The target is a glutaredoxin family protein from Planctomycetota.

Target sequence: MNKVTFFTKDCCPLCESAWFVVERLRGRLPFDVEKIDITDPGNRRWYAMYCNDIPVIHLNGREVFRHRVSERRLRELIESAEGGA

Starting minibinder: MKMRVLPSKDKSPEVRRATYDMIELVRSIENYEDDELKIEMLGVLGGRILKKYGVKGLAIEIEHKGNTVTLTLTPNSIPEFIRELKEFVRSQ

Here is the predicted structure of the unmutated complex.
């Protein structure tokens, strides 16, 4: 199962808009989603890496978007990873 | 499609906070190319803003292909707002 990791924080309008796209696509394609709040105490490495660039989106451990997300591009990436065909 | 949050005659702190958040929402979605996606974001995320602050509604001006409509988003009429705005855009 493909896994999308969504790096975010509270009070982030770009994060909320990007999250809407991810959730909409999840209603149409199967993939797991993990949300990581970079401000949580256990996530200091992620905060140091991404605090000025959220939202950041990984697909299967690889960064694919920063700031905004393209629904079309994310769908294409997920479909390519699923197929192995 | 262009969206503008109209000022409210209600000057309460709740309306002022909802208005700021709605303007930030509009700015966060304006560069998406899919108009129907933007309409859904505006209705759903905008409705959450109104519910968060207990605000009865905010007026939003929409311009598309030289035509303009003003619609009121309320927390209890989100599907109707989305449908009406999609119809406006499709009729252009």
């Amino acid at each position: 199962m493909n896994k999308v990791t969504f790096f975010t924080k509270d009070c982030c309008p770009l994060c909320e808009s990007a999250w809407f796209v991810v959730e909409r696509l999840r209603g149409r394609l199967p993939f797991d989603v993990e949300k990581i709040d970079i401000t949580d105490p256990g996530n200091r490495r992620w905060y140091a890496m991404y605090c000025n660039d959220i939202p950041v989106i990984h697909l299967n451990g690889r960064e694919v978007f920063r700031h905004r997300v393209s629904e079309r591009r994310l769908r294409e990436l997920i479909e390519s990873a699923e197929g192995g065909a | 499609m262009k969206m503008r949050v109209l000022p409210s005659k209600d000057k309460s702190p709740e309306v002022r906070r909802a208005t700021y958040d709605m303007i930030e929402l509009v700015r966060s979605i304006e560069n998406y190319e899919d108009d129907e996606l933007k309409i859904e974001m505006l209705g759903v995320l905008g409705g959450r803003i109104l519910k968060k602050y207990g605000v009865k509604g905010l007026a939003i001006e929409i311009e598309h292909k030289g035509n303009t409509v003003t619609l009121t988003l309320t927390p209890n009429s989100i599907p109707e707002f989305i449908r009406e705005l999609k119809e406006f855009v499709r009729s252009q």

The structures here are computed rather than measured, so read every effect on binding as a prediction.

Is the variant with L25→F and E40→A predicted to be the better binder? Prediction: no, far worse than the starting design. E40, on the binder's second helix, lies against target F20 and forms a salt bridge with target R24. Alanine keeps the first contact but has no charge for the second. On the first helix, F25 only grazes target S17, as leucine does, while binder S28 slips off target L14. The lost bridge is a plausible cause, though either mutation could contribute.

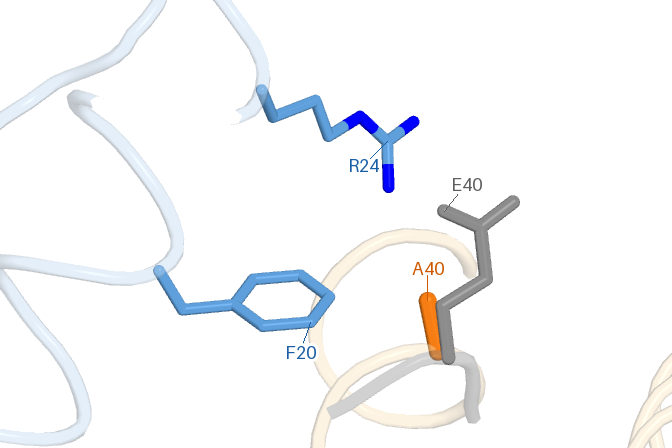
E40→A beside target F20 and R24, with the old side chain gray, the new one orange and target residues blue. Here and below, any dashes link polar atoms that lie close in one sampled model; the text counts only contacts that most of the models share.

Are D21→W and E24→R an improvement or a regression for binding? Prediction: an improvement, and the pair is carried forward as the current lead. Both sit on the binder's first helix. D21 has no stable contact and E24 only brushes target P13, whereas W21 and R24 both rest against that proline. Its nonpolar ring is a natural partner for tryptophan's flat face and arginine's hydrocarbon stem, so better coverage of P13 may explain the gain.

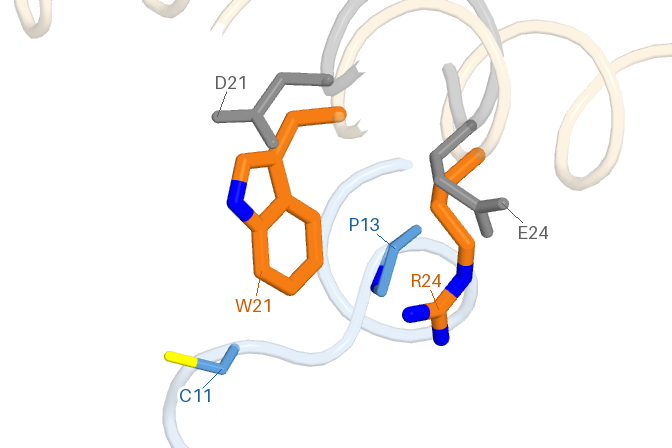
D21→W and E24→R near target C11 and P13.

Should I prioritize R24→F with N31→W when choosing binders to make? Prediction: no, binding falls. In the binder's first helix, F24 keeps the contact with target P13, and W31 extends asparagine's contact with target R68 to V69. Binder R48 even gains a salt bridge to target E16. However, binder S28 loses its hydrogen bond to target S17, so the bulky rings may add surface at the expense of a close fit.

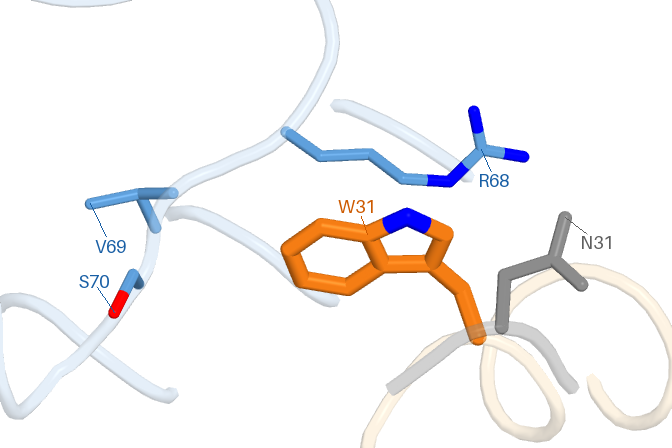
N31→W alongside target R68, V69 and S70.

Do S28→E and N31→T damage the interface? Prediction: yes, binding likely suffers. S28, in the binder's first helix, nestles against target P13 and L14 and hydrogen-bonds to S17. Glutamate trades all that for packing and a salt bridge with target R68, which T31 now hardly reaches. Binder R24 also leaves P13. Binder E33 and L37 pick up target R72 and E71, but these contacts seem a poor substitute for the grip around P13.

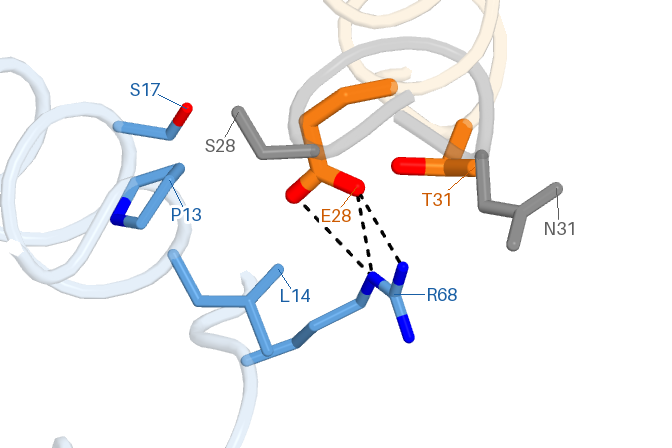
S28→E and N31→T with target P13, L14, S17 and R68.

Does the variant with S28→F and M41→V come out as the better binder? Prediction: no, far worse, with no reliable placement on the target. In the current lead, binder S28 sits close to target P13, L14 and S17, and M41 reaches from the second helix to target S17 and F20. Phenylalanine may crowd the serine's space, and valine may fall short of methionine's reach, but there are no dependable new contacts to check.

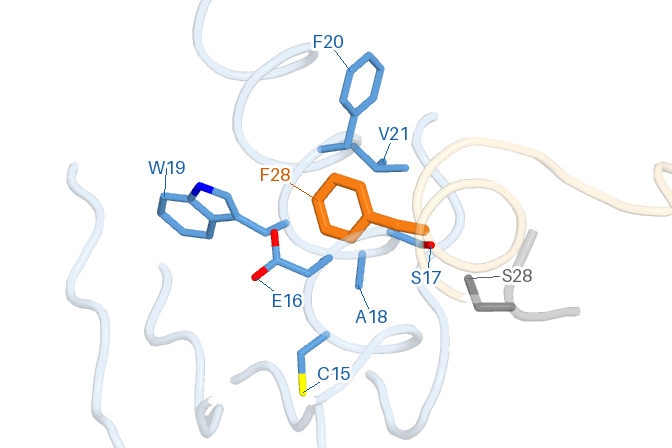
S28→F, with the variant overlaid on the earlier design's pose, near target residues including E16, S17, F20 and V21.

For binding, are L37→A and L45→F a step forward or back? Prediction: a large step back, and the binding pose is uncertain. Both leucines belong to the binder's second helix: L37 covers target F20, V21 and R24, while L45 meets E16 and F20. Alanine removes most of a well-placed hydrophobic side chain, and phenylalanine adds rigid bulk. Either could spoil the fit around F20.

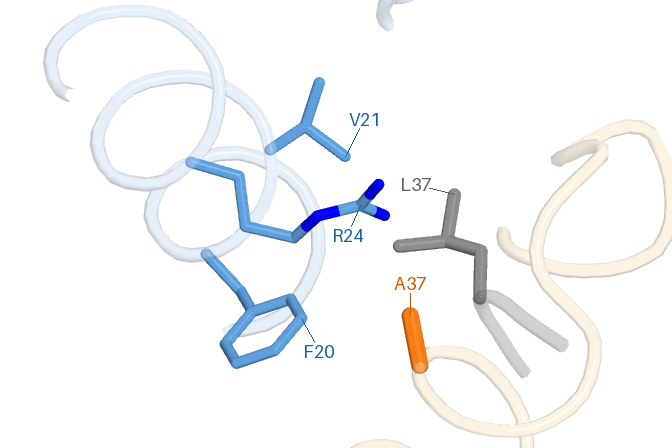
L37→A facing target F20, V21 and R24.

Do S28→G and V44→M deserve priority? Prediction: no, binding drops. On the binder's second helix, M44 touches target F20 just as valine does. Glycine, however, gives up serine's contacts with target P13, L14 and S17, leaving a backbone hydrogen bond to target R68. It also tends to loosen helices, making it the likelier culprit.

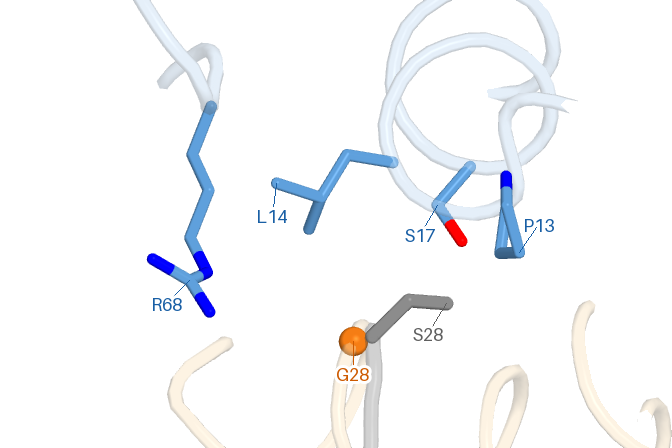
S28→G with target P13, L14, S17 and R68.

Would L25→K with V44→A harm the interface? Prediction: yes, binding likely suffers badly. Binder L25 only skims target P13 and S17, while lysine adds a hydrogen bond to the P13 backbone and a salt bridge to target E16. Binder A44 still touches target F20. These contacts don't explain the drop, although stripping water from lysine's charge and shrinking the valine could both be costly.

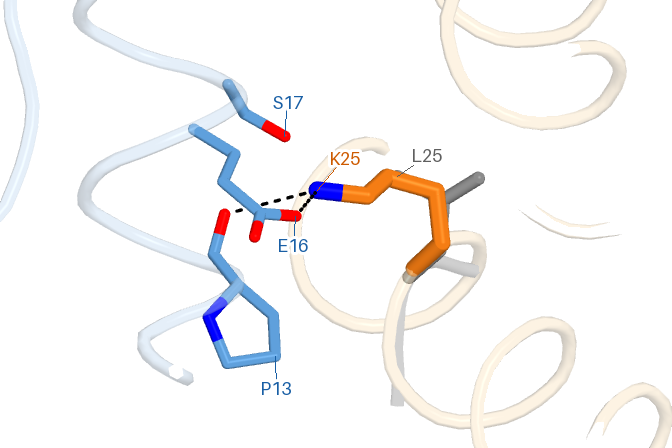
L25→K near target P13, E16 and S17.

Is the L25→S, I29→T variant predicted to bind better? Prediction: no, about the same, so the current lead stays. These first-helix residues make only glancing contacts, and their small polar replacements do likewise, S25 with target P13 and T29 with target S17. Binder D34 loses its salt bridge to target R24, and binder L45 leaves target F20, suggesting that neither contact is indispensable.

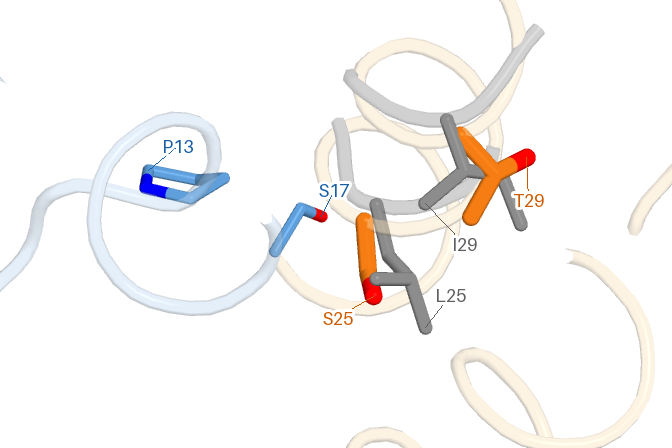
L25→S and I29→T beside target P13 and S17.

Do Y32→F and D34→Y amount to an improvement or a regression? Prediction: a regression in binding. Both lie in the loop between the binder's first two helices. Y32 leans on target V21 and R68, whereas phenylalanine meets S17, V21 and V69. Y34 exchanges the salt bridge to target R24 for faint contact with E71 and R72. Binder L37 gains target E71, and binder S28 swaps its hydrogen bond to target S17 for a backbone one to R68. The altered loop may be nudging the binder into a poorer position.

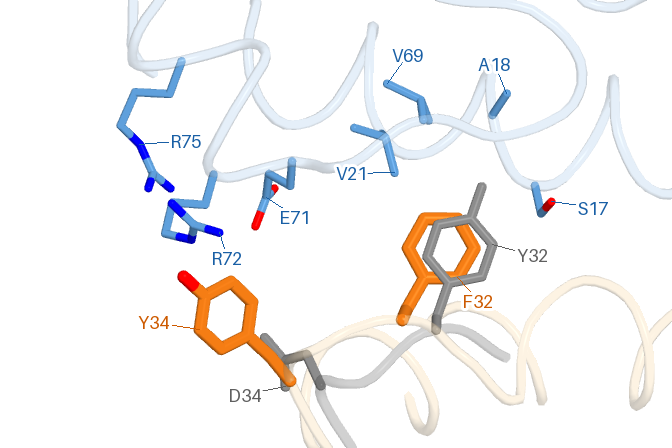
Y32→F and D34→Y among target S17, V21, V69, E71 and R72.

Should Y32→G with L37→Q move up my list? Prediction: no, binding falls steeply, and no trustworthy pose emerges. In the current lead, the binder's loop tyrosine and second-helix leucine both press on target V21, with L37 also covering F20 and R24. Removing the ring and making the leucine polar probably leaves this hydrophobic patch without a good partner.

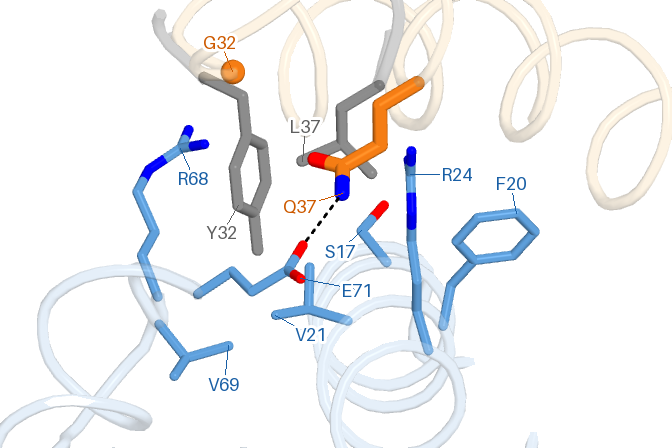
Y32→G and L37→Q around target F20, V21, R24 and R68.

Can you tell me whether R24→V and E40→Y hurt the interface? Prediction: yes, binding likely suffers a great deal. Binder V24 still touches target P13, and binder Y40 still touches target F20. What disappears is E40's salt bridge to target R24. As with alanine earlier, a neutral residue here accompanies a large predicted loss, hinting that the charge matters.

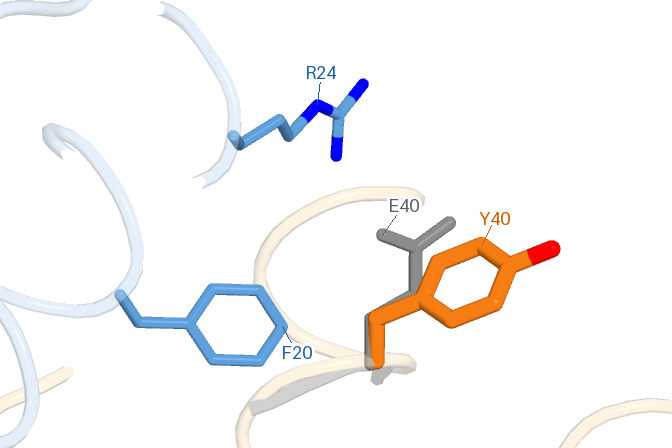
E40→Y next to target F20 and R24.

Do R24→E and V44→M make a better binder? Prediction: no, a comparable one, and neither is kept. Binder E24 contacts target P13 as arginine does, and M44 maintains contact with target F20. Unless the effects cancel, position 24 needs no positive charge, which points to W21 as the main source of the earlier gain. Tolerance of M44 also supports glycine as the problem in the S28→G trial.

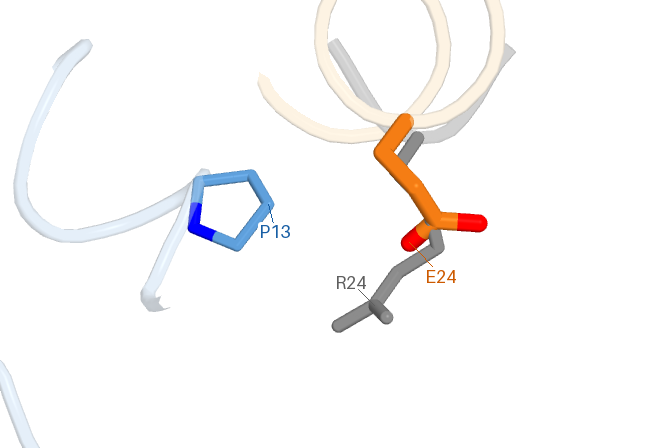
R24→E beside target P13.

Are L37→I and R48→K a gain or a loss for binding? Prediction: a loss. On the binder's second helix, isoleucine keeps target F20 and R24 but misses V21, and K48 drops arginine's faint contact with target E16. Binder D34's salt bridge also goes, though an earlier variant tolerates that. Isoleucine branches closer to the backbone than leucine, so shape may matter at position 37 as well as hydrophobicity.

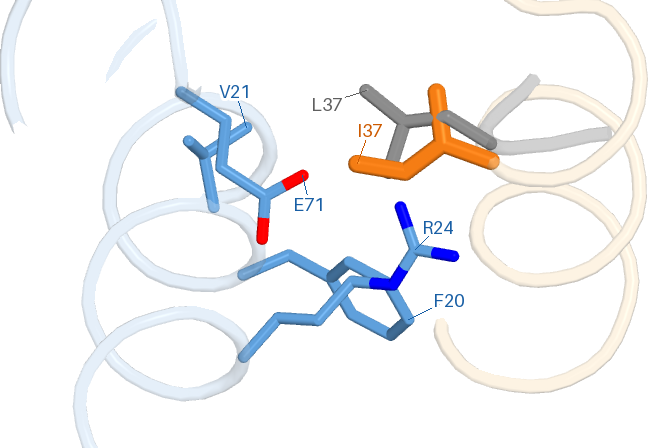
L37→I with target F20, V21, R24 and E71.

Is S28→R with Y32→E worth prioritizing? Prediction: no, binding declines. Binder R28 preserves serine's contacts with target P13, L14 and S17 and adds a salt bridge to E16, although binder R24 comes off P13. In the loop, E32 scarcely reaches target V21 and V69. Replacing an aromatic ring with a charge beside these valines may outweigh the new bridge.

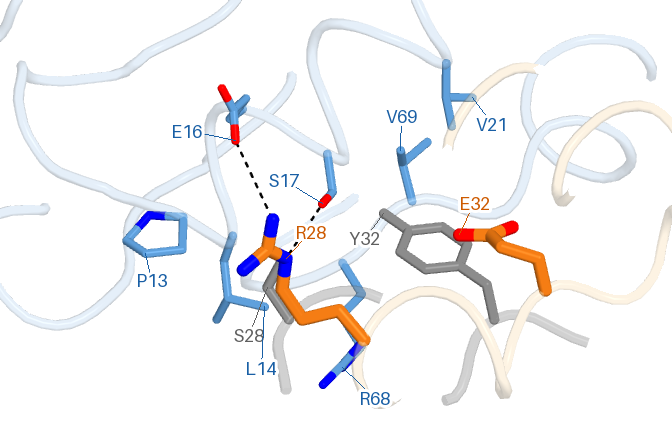
S28→R and Y32→E near target P13, L14, E16, S17, V21 and V69.

Is the interface damaged by E40→L and L45→M? Prediction: yes, binding likely weakens. On the binder's second helix, M45 retains target E16 and F20 and adds S17. L40 stays against F20 but cannot form a salt bridge with target R24. That missing bridge is common to every replacement of E40, making it the leading explanation.

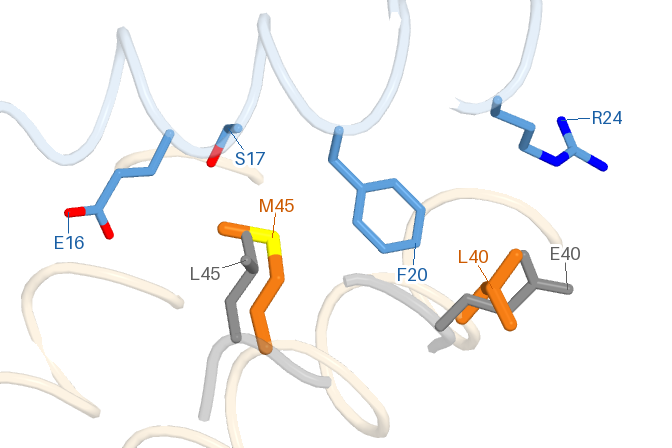
E40→L and L45→M with target E16, S17, F20 and R24.

Is the variant with W21→V and L37→E predicted to bind better? Prediction: no, much worse, and its position on the target is unresolved. Valine removes the binder's broad ring from target P13. Glutamate puts a charge where binder L37 covers target F20 and V21, and it could be poorly accommodated there despite the nearby target R24. Their separate effects can't be told apart.

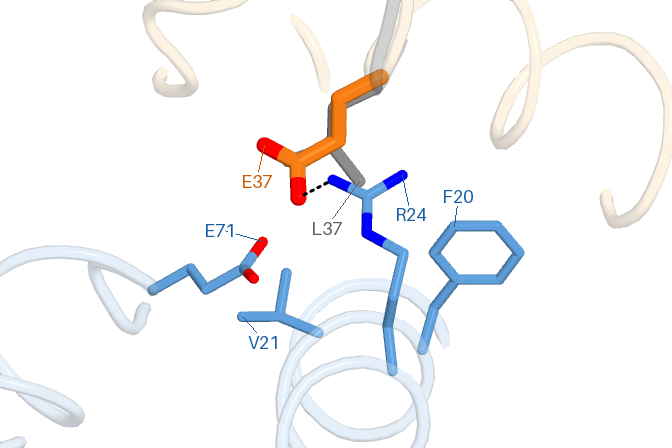
L37→E facing target F20, V21, R24 and E71.

Do L25→I and F88→W improve binding or set it back? Prediction: an improvement, and the pair becomes the current lead. Where binder L25 only skims the target, isoleucine settles against P13 and E16. Binder S28 gains a hydrogen bond to the P13 backbone, and binder L45 reaches target S17. Position 88, on the third helix, has no stable target contact before or after. A snugger first helix is the visible explanation, but W88 could help indirectly through the fold.

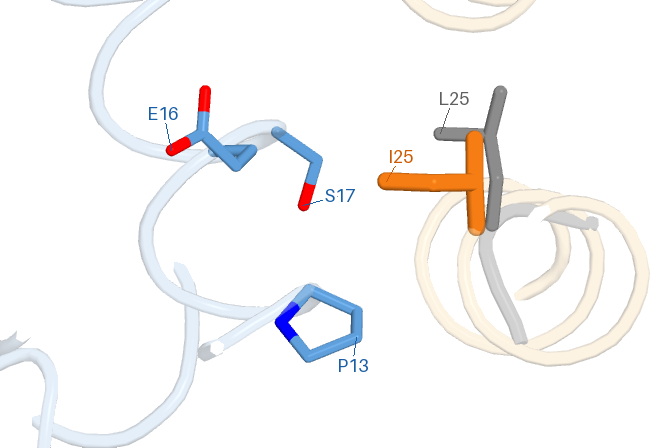
L25→I beside target P13, E16 and S17.

The best design overall carries D21→W, E24→R, L25→I and F88→W, and is predicted to bind far better than the starting design.

Final sequence: MKMRVLPSKDKSPEVRRATYWMIRIVRSIENYEDDELKIEMLGVLGGRILKKYGVKGLAIEIEHKGNTVTLTLTPNSIPEFIRELKEWVRSQ

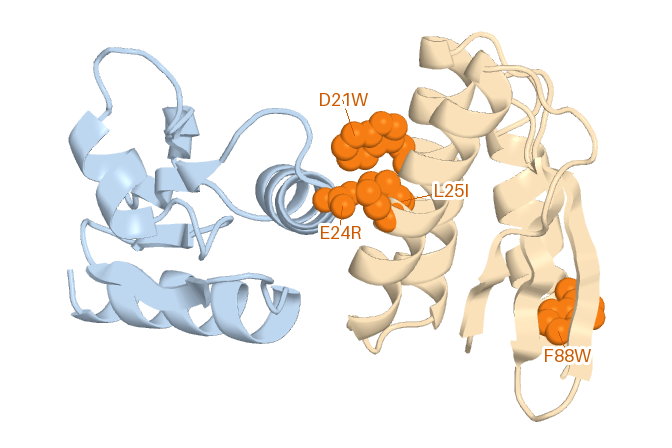
The final complex, with the target pale blue, the binder pale orange and side chains that differ from the start shown as orange spheres.

Around target P13, the predictions favor close coverage from the binder's first helix: a broad ring like W21, which also reaches target C11, a branched I25, and a small S28 that hydrogen-bonds to target S17 and the P13 backbone. Binder position 24 appears to accept a long side chain of either charge.

Around target F20 and V21, they favor hydrophobic packing from binder Y32, L37, M41, V44 and L45, with an acidic E40 paired to target R24. Since the mutations come in pairs, these preferences are inferences. Still, the predictions argue against neutralizing E40, replacing S28 or L37, stripping the ring from position 32, or chasing new salt bridges and contacts near target R68 at the cost of that central fit.